The target is the riboflavin biosynthesis protein RibD.

Target sequence: MINQHGWCVISENVNEFRFGGIIVSLNKYDIAYLEMAEAFAKTSVAERLKVGCVIIRDGQPISLGINGTVSGWYTNKCEDENGVTCWFVKHAEVQALNKLRKSTESSAGAEMFVTHSPCKMCCLDIIDAGIKRVVYKYDYRDKSGLETLKQHGIIVEQFVE

Starting nanobody sequence: EVQLLESGGGEVQPGGSLRLSCAASGFTFDGRFMSWYRQAPGKQREWVSVILDDGTTVYAESVKGRFTISRDNAKNTLYLQMSSLRAEDTAVYYCTSAEAGEMAFNSSDGYWGQGTLVTVKP

Co-folded model of the target and the binder:
């Protein structure tokens, strides 16, 4: 209602959000969404890396995903001997986006909170889904997808403790 | 038949406490993600808290430190202990259940209770 809210008037540095393009620390609501993603990631069957993803619209979670193999798959090993994610592994980001296809909620203009930086292939799906902002906590090896997100106008932010 | 039956709502003064209960039947309670949602008059439904099958809890920032979610798998019961209640906590509170890794509103087998009204008097 008041223009000041668009300037973060609640005293968390309105000018830093609006004037300088400066990225400040994530707010407490963003941190809570990352905590949700981390909690859900613990249920992943992946042996090496457990990834969780939550999609937020209008301040409410509308989907979530975790990485792993399909139920009953012959192995829980998600990487091959060369460290490459196996073809049959479902990514948390894609899982979260795919669940929205079965709901009345839309990913367009939503925000994605994911425990680890999305891989290059997931970034294509994130772009196609119309996600406007991606927040992650941990770096994953290949961060080249992050540049692709930024080139498509998507805000990318990392939570640093 | 699946049932989630909330109870424990009522009127309370600011700063007061209430304990909500949700009795579940008709499905395997163990292994489910159990959550509380709330809806105030004229507002969209709001997620409050979730407790995972392993007991891990997550809270919306607006209730963190004031509300405690818990579960008793032997009694098939979900709880929400609410303290330091404020006027903005006035809402109908809903118990929900979803498959592990799911939220009730986007799960194909998500279950919702009928709700219990909590009124915090001004």
């Amino acid at each position: 209602m008041i223009n000041q809210h668009g300037w973060c008037v609640i005293s968390e540095n309105v000018n830093e959000f609006r004037f300088g393009g400066i990225i400040v620390s994530l707010n407490k609501y963003d941190i809570a969404y990352l905590e949700m993603a981390e909690a859900f990631a613990k249920t992943s069957v992946a042996e090496r890396l457990k990834v969780g993803c939550v999609i937020i619209r209008d301040g409410q979670p509308i989907s979530l995903g975790i990485n792993g193999t399909v139920s009953g798959w012959y192995t829980n090993k998600c990487e091959d001997e060369n460290g490459v994610t196996c073809w049959f592994v479902k990514h948390a980001e894609v899982q979260a986006l795919n669940k929205l296809r079965k709901s009345t909620e839309s990913s367009a203009g939503a925000e994605m909170f994911v425990t680890h930086s999305p891989c290059k292939m997931c970034c294509l799906d994130i772009i196609d889904a119309g996600i406007k902002r991606v927040v992650y906590k941990y770096d994953y090896r290949d961060k080249s997808g992050l540049e692709t997100l930024k080139q498509h106008g998507i805000i990318v932010e990392q939570f640093v403790e | 038949e699946v049932q989630l039956l909330e109870s424990g709502g009522g009127e309370v003064q600011p700063g007061g406490s209430l304990r909500l209960s949700c009795a579940a039947s008709g499905f395997t309670f163990d292994g489910r993600f159990m959550s509380w949602y709330r809806q105030a008059p004229g507002k969209q439904r709001e997620w409050v808290s979730v407790i995972l099958d392993d007991g891990t809890t997550v809270y919306a920032e607006s209730v963190k430190g004031r509300f405690t979610i818990s579960r008793d798998n032997a009694k098939n019961t979900l709880y929400l202990q609410m303290s330091s209640l404020r006027a903005e906590d006035t809402a109908v509170y809903y118990c929900t259940s979803a498959e592990a890794g799911e939220m009730a509103f986007n799960s194909s087998d998500g279950y919702w209770g009928q709700g219990t009204l909590v009124t915090v008097k001004p």

Every structure and every effect on binding described here is a computational prediction, not a measurement.

Swap in T56E, G101E, E102M and F105V, and the nanobody is predicted to bind far more weakly than the starting sequence, which remains the working design. Methionine cannot keep E102's salt bridge to target K99, and valine offers less surface than F105 to target P61 and I62. Both losses are inferred, since the variant has no reliable pose.

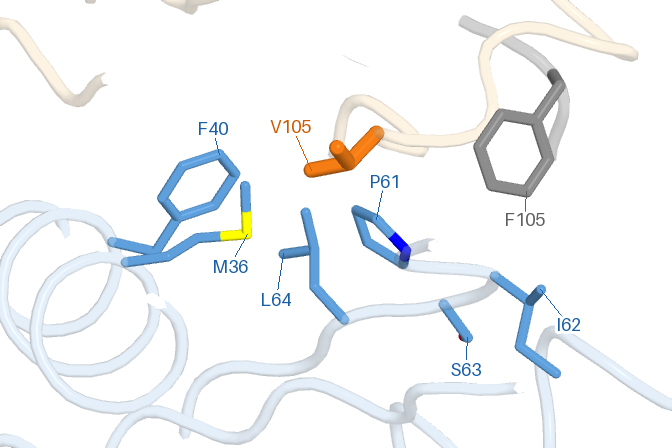
F105V is overlaid on the earlier pose near target P61 and I62, with the old side chain gray, the new one orange and target residues blue. These views use one predicted model apiece and draw its polar contacts as dashes; only those that persist from model to model count as bonds in the text.

The F33L, V50T, T56A and E102R mutant should bind far less avidly than the working design and is dropped. No convincing complex emerges. Arginine would bring a positive charge beside target K99, while the mutations at 33 and 50 may thin the hydrophobic cover on target F40.

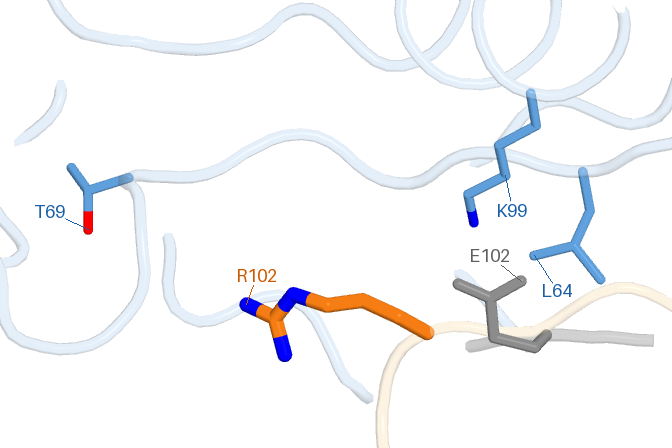
E102R is overlaid on the earlier pose beside target L64, T69 and K99.

With F33H, V58Y, G101V and N106L, the modelled complex seems far more loosely bound, so the working design stands. The pose is uncertain, but leucine cannot reproduce N106's side-chain hydrogen bond to target S63, and histidine is a more polar partner for target F40.

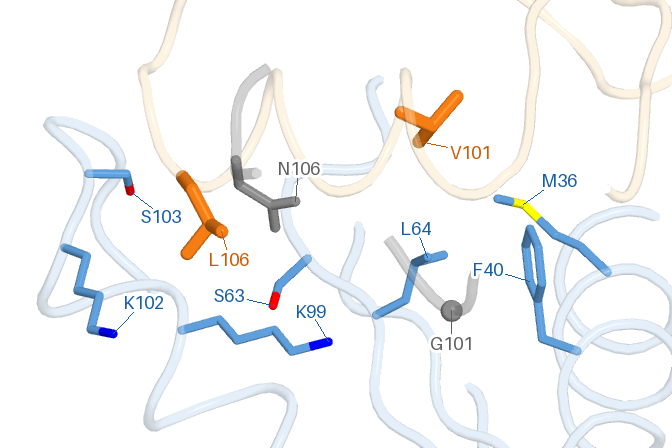
N106L and G101V are shown with target F40, S63, L64 and K99.

Swap in D53P and G101A, and the result is a weaker predicted binder, which is set aside. Position 53 has no lasting target contact in either form. A101 gains a backbone hydrogen bond to target K99, but binder F33 loses target T43 and binder E46 loses target Q60, which may outweigh the gain.

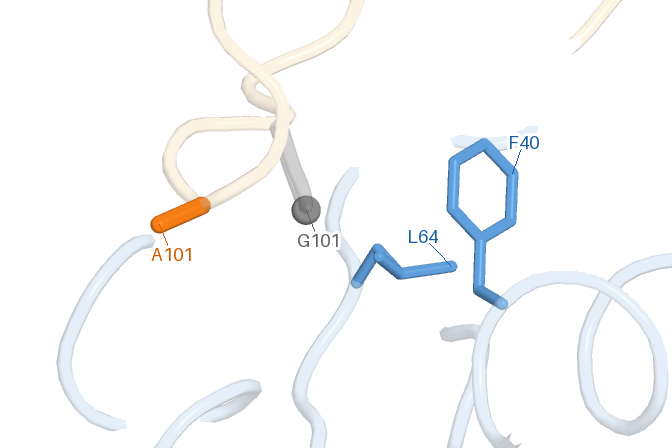
G101A is shown beside target F40 and L64.

The F33I and G101D mutant is expected to bind less avidly and is not kept. The pose shifts, and I33 holds target F40 without reaching T43. D101 makes a backbone hydrogen bond to target K99, while binder E102 loses its salt bridge to that lysine, possibly a poor exchange.

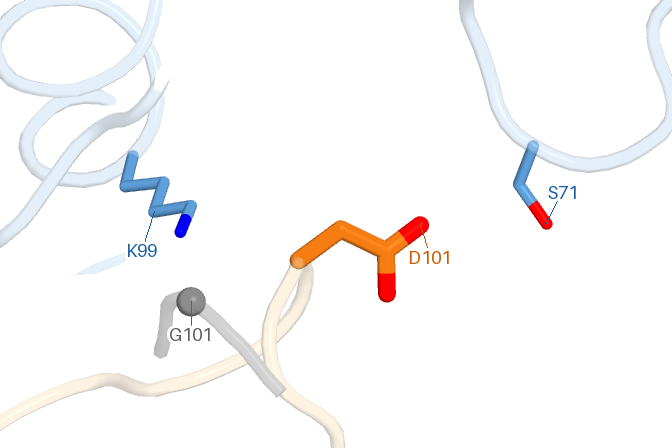
G101D appears near target S71 and K99, with the old binder overlaid on the new pose.

With D53T and F105K, the complex is predicted to be far looser, and the variant, which has no dependable pose, is dropped. D53 makes no steady target contact, so suspicion falls on placing a charge where F105 rests against the nonpolar target residues P61 and I62, though neither mutation is tested alone.

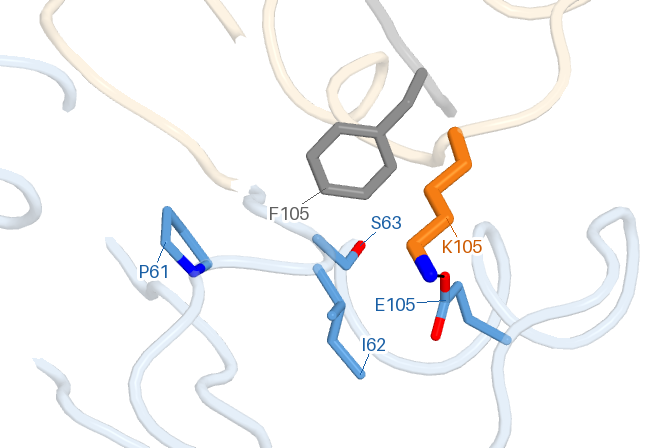
F105K is shown with target P61, I62, S63 and E105.

Swap in F33Y and F105K, and predicted binding ends up weaker, leaving the working design unchanged. Here binder K105 hydrogen-bonds to the backbone of target I62 and lies against target I62 and E105, but gives up P61. Y33 keeps target F40 and loses T43. The new polar contact apparently does not repay the lost packing.

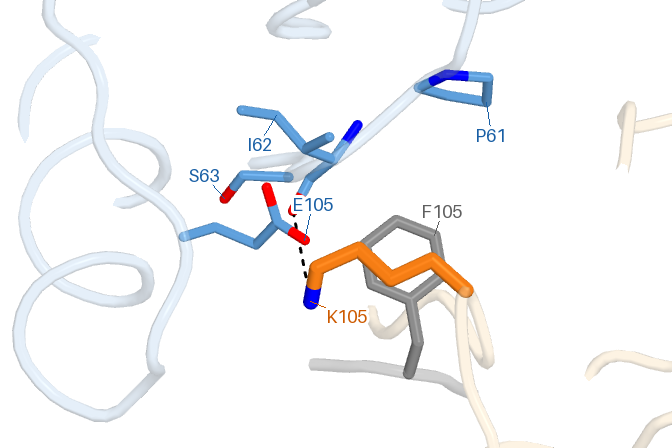
This variant's F105K is shown among target P61, I62, S63 and E105.

The F33W, T56V, V58N and G101R mutant is expected to bind far less avidly and is discarded. It cannot be placed with confidence. Asparagine would put a polar group where V58 meets target M36, and arginine may crowd the spot where G101 grazes target F40, L64 and K99.

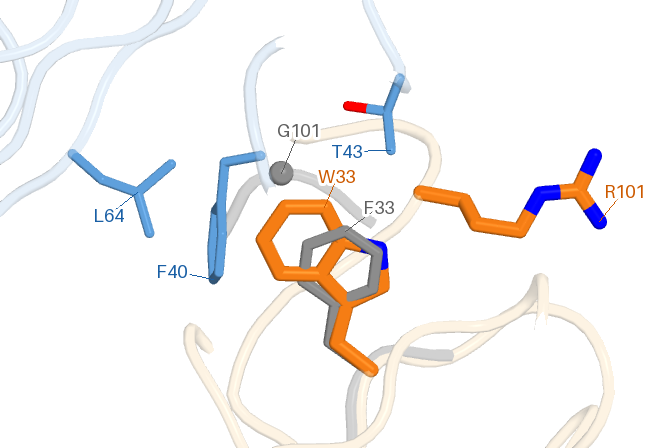
F33W and G101R are overlaid on the earlier pose near target F40, T43 and L64.

With Y59W, G101R, F105R and N106P, the computed complex seems far more loosely bound, and no mutation is kept. Without a trustworthy pose the cause is conjecture, but CDR3 gives up both the ring that lies on target P61 and I62 and the amide that bonds to target S63.

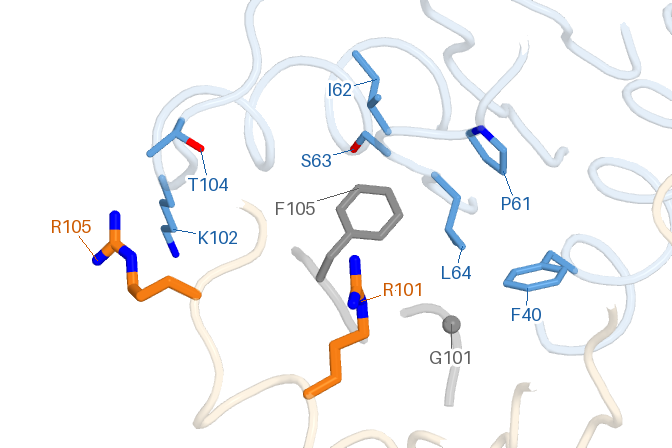
G101R and F105R are overlaid on the earlier pose near target F40, P61, I62 and L64.

Swap in T56V, G101M, E102W and N106L, and the nanobody ends up a far weaker predicted binder with no settled pose, so the working design holds. Hydrophobic side chains replace the polar partners of target K99 and S63, and they can supply neither the salt bridge nor the same hydrogen bond.

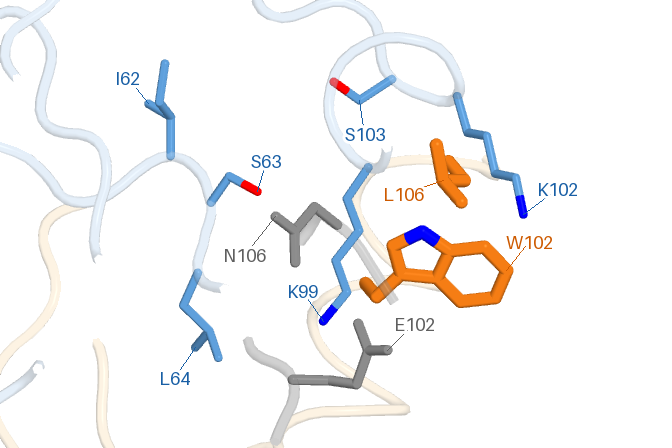
E102W and N106L are overlaid on the earlier pose near target S63, L64 and K99.

The F33L, V58F, E102Q and M103N mutant is predicted to bind more avidly and becomes the working design. Where V58 meets only target M36, F58 spans E35, M36 and A39 along the helix, and L33 retains target F40. N103 trades methionine's packing on target M36, F40 and L64 for hydrogen bonds to target S63 and the strand backbone at I62 and L64.

The pose shifts, and binder F105 picks up target M36 and F40. The salt bridges from binder position 102 to target K99 and from binder K64 to target E35 both disappear. The new contacts seem to compensate, although no single mutation can take the credit.

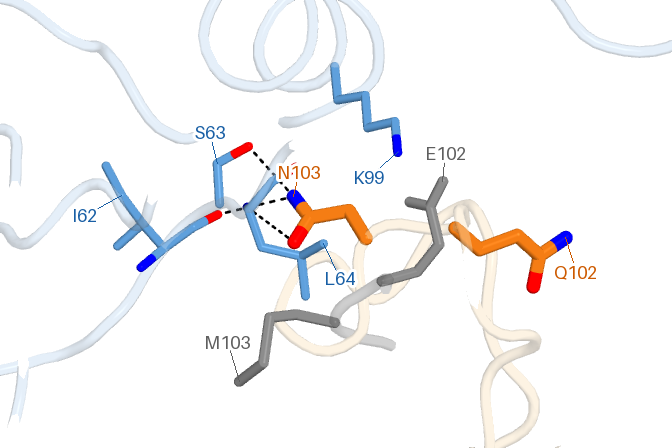
M103N and E102Q appear with target I62, S63, L64 and K99, with the old binder overlaid on the new pose.

With Q102E and N103M, the modelled complex seems more tightly bound, and this variant becomes the working design. E102 restores the salt bridge to target K99, and M103 rests on target F40 and L64, while binder F105 withdraws from target M36 and F40. Together, charge pairing and hydrophobic packing appear to be worth more than asparagine's hydrogen bonds. Only F33L and V58F now differ from the start, so that pair is favorable without the CDR3 mutations.

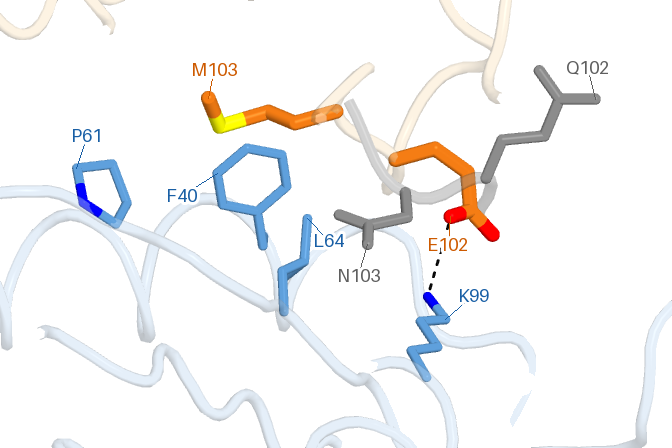
N103M and Q102E appear with target F40, L64 and K99, with the old binder overlaid on the new pose.

Swap in V50Y, G101I, E102M and F105Y, and predicted binding ends up far weaker than the working design's, so the variant is dropped. It yields no credible pose. Methionine again removes the charge facing target K99, and the other three mutations add bulk that the interface may not accommodate.

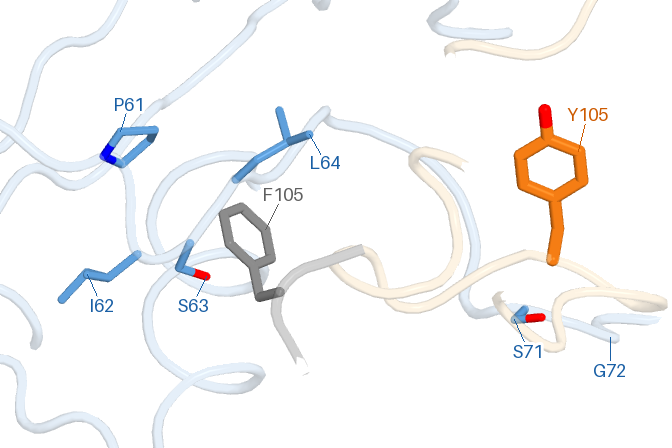
F105Y is overlaid on the earlier pose near target P61, I62, S63 and L64.

The L33W, M34L, D54N and E99P mutant is expected to bind less avidly and is set aside. Like leucine, W33 packs only against target F40, which binder M103 now loses. Binder positions 34, 54 and 99 have no persistent target contact before or after, so the contacts explain little, and altered loop shape is only a possibility.

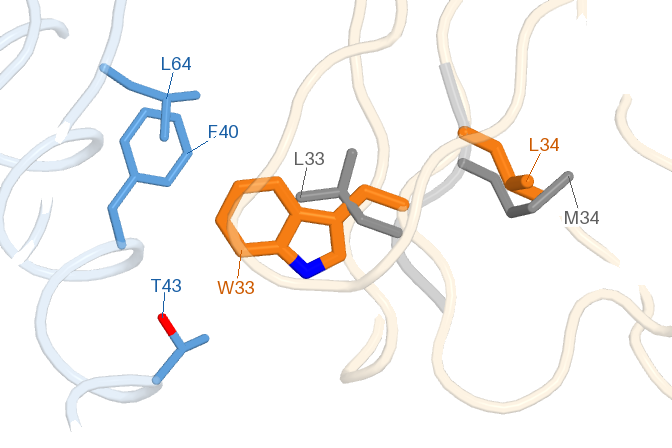
L33W and M34L are shown with target F40, T43 and L64.

With L52A, F58R, G101V and E102Q, the complex is predicted to be far looser, and the working design stays. No clear binding mode appears. Alanine probably falls short of target A39, arginine replaces the ring lying across target E35, M36 and A39, and glutamine offers target K99 no negative charge.

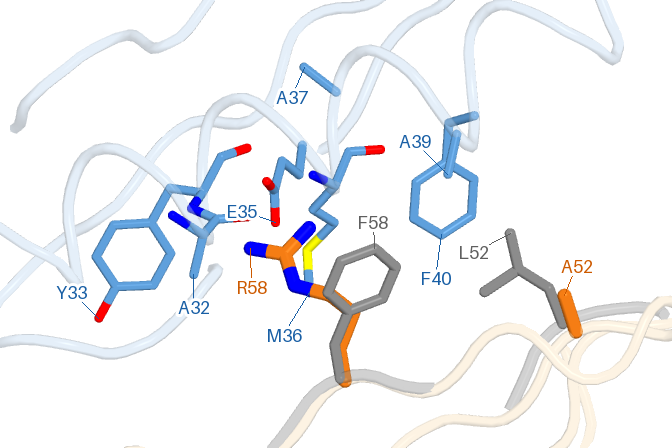
F58R and L52A are overlaid on the earlier pose near target E35, M36, A39 and F40.

Swap in L33W, F58V, E102D and M103L, and the nanobody ends up a stronger predicted binder, with all four mutations carried forward. W33 now reaches target T43 and I66 as well as F40, bridging helix and strand. D102 keeps the salt bridge to target K99 and also packs against it, while L103 holds target L64.

V58 covers only target M36, but binder E46, V50 and E61 regain target Q60, F40 and K28, respectively. Tryptophan at 33 also occurs in two unfavorable variants, so any benefit from it probably depends on the accompanying residues.

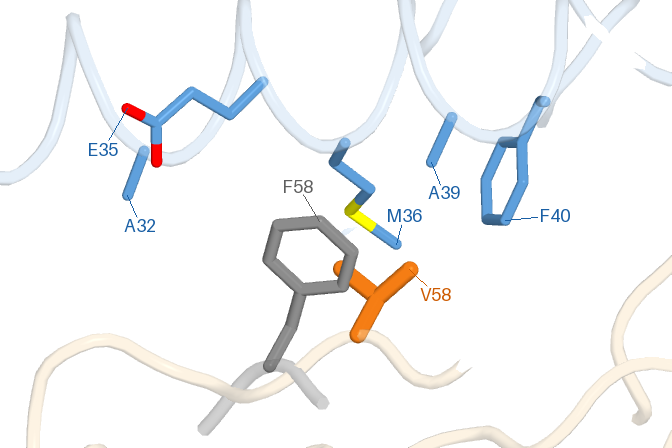
F58V is shown with target E35, M36, A39 and F40.

This last variant is the best overall and is predicted to bind far more strongly than the start, from which it differs by F33W, E102D and M103L. Its interface is modelled with confidence.

Final sequence: EVQLLESGGGEVQPGGSLRLSCAASGFTFDGRWMSWYRQAPGKQREWVSVILDDGTTVYAESVKGRFTISRDNAKNTLYLQMSSLRAEDTAVYYCTSAEAGDLAFNSSDGYWGQGTLVTVKP

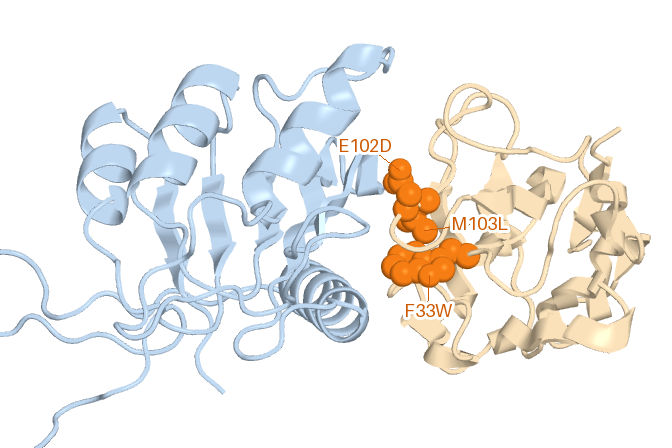
The whole final complex is shown with the target pale blue, the binder pale orange and the side chains that differ from the start as orange spheres.

The predictions favor a binder that lays hydrophobic side chains over the RibD helix at M36 and F40 and the strand from P61 to L64. In the best design these are tryptophan at 33, leucine at 103 and phenylalanine at 105, supported by V50, L52 and V58. Methionine at 103 and phenylalanine at 58 also serve in other combinations. An acidic residue at 102, aspartate or glutamate, is the preferred partner for target K99. The framework contributes too: binder W47 lies on target M36 and P61, binder E61 meets target K28 and Y29, and binder K64 pairs with target E35.

The predictions also favor keeping binder G101, F105 and N106, since every variant that replaces one fares worse, though always alongside other mutations. On the same evidence, the things to avoid are added bulk at 101, a positive or hydrophobic residue at 102, and a positive charge or strongly polar side chain at 58 or 105.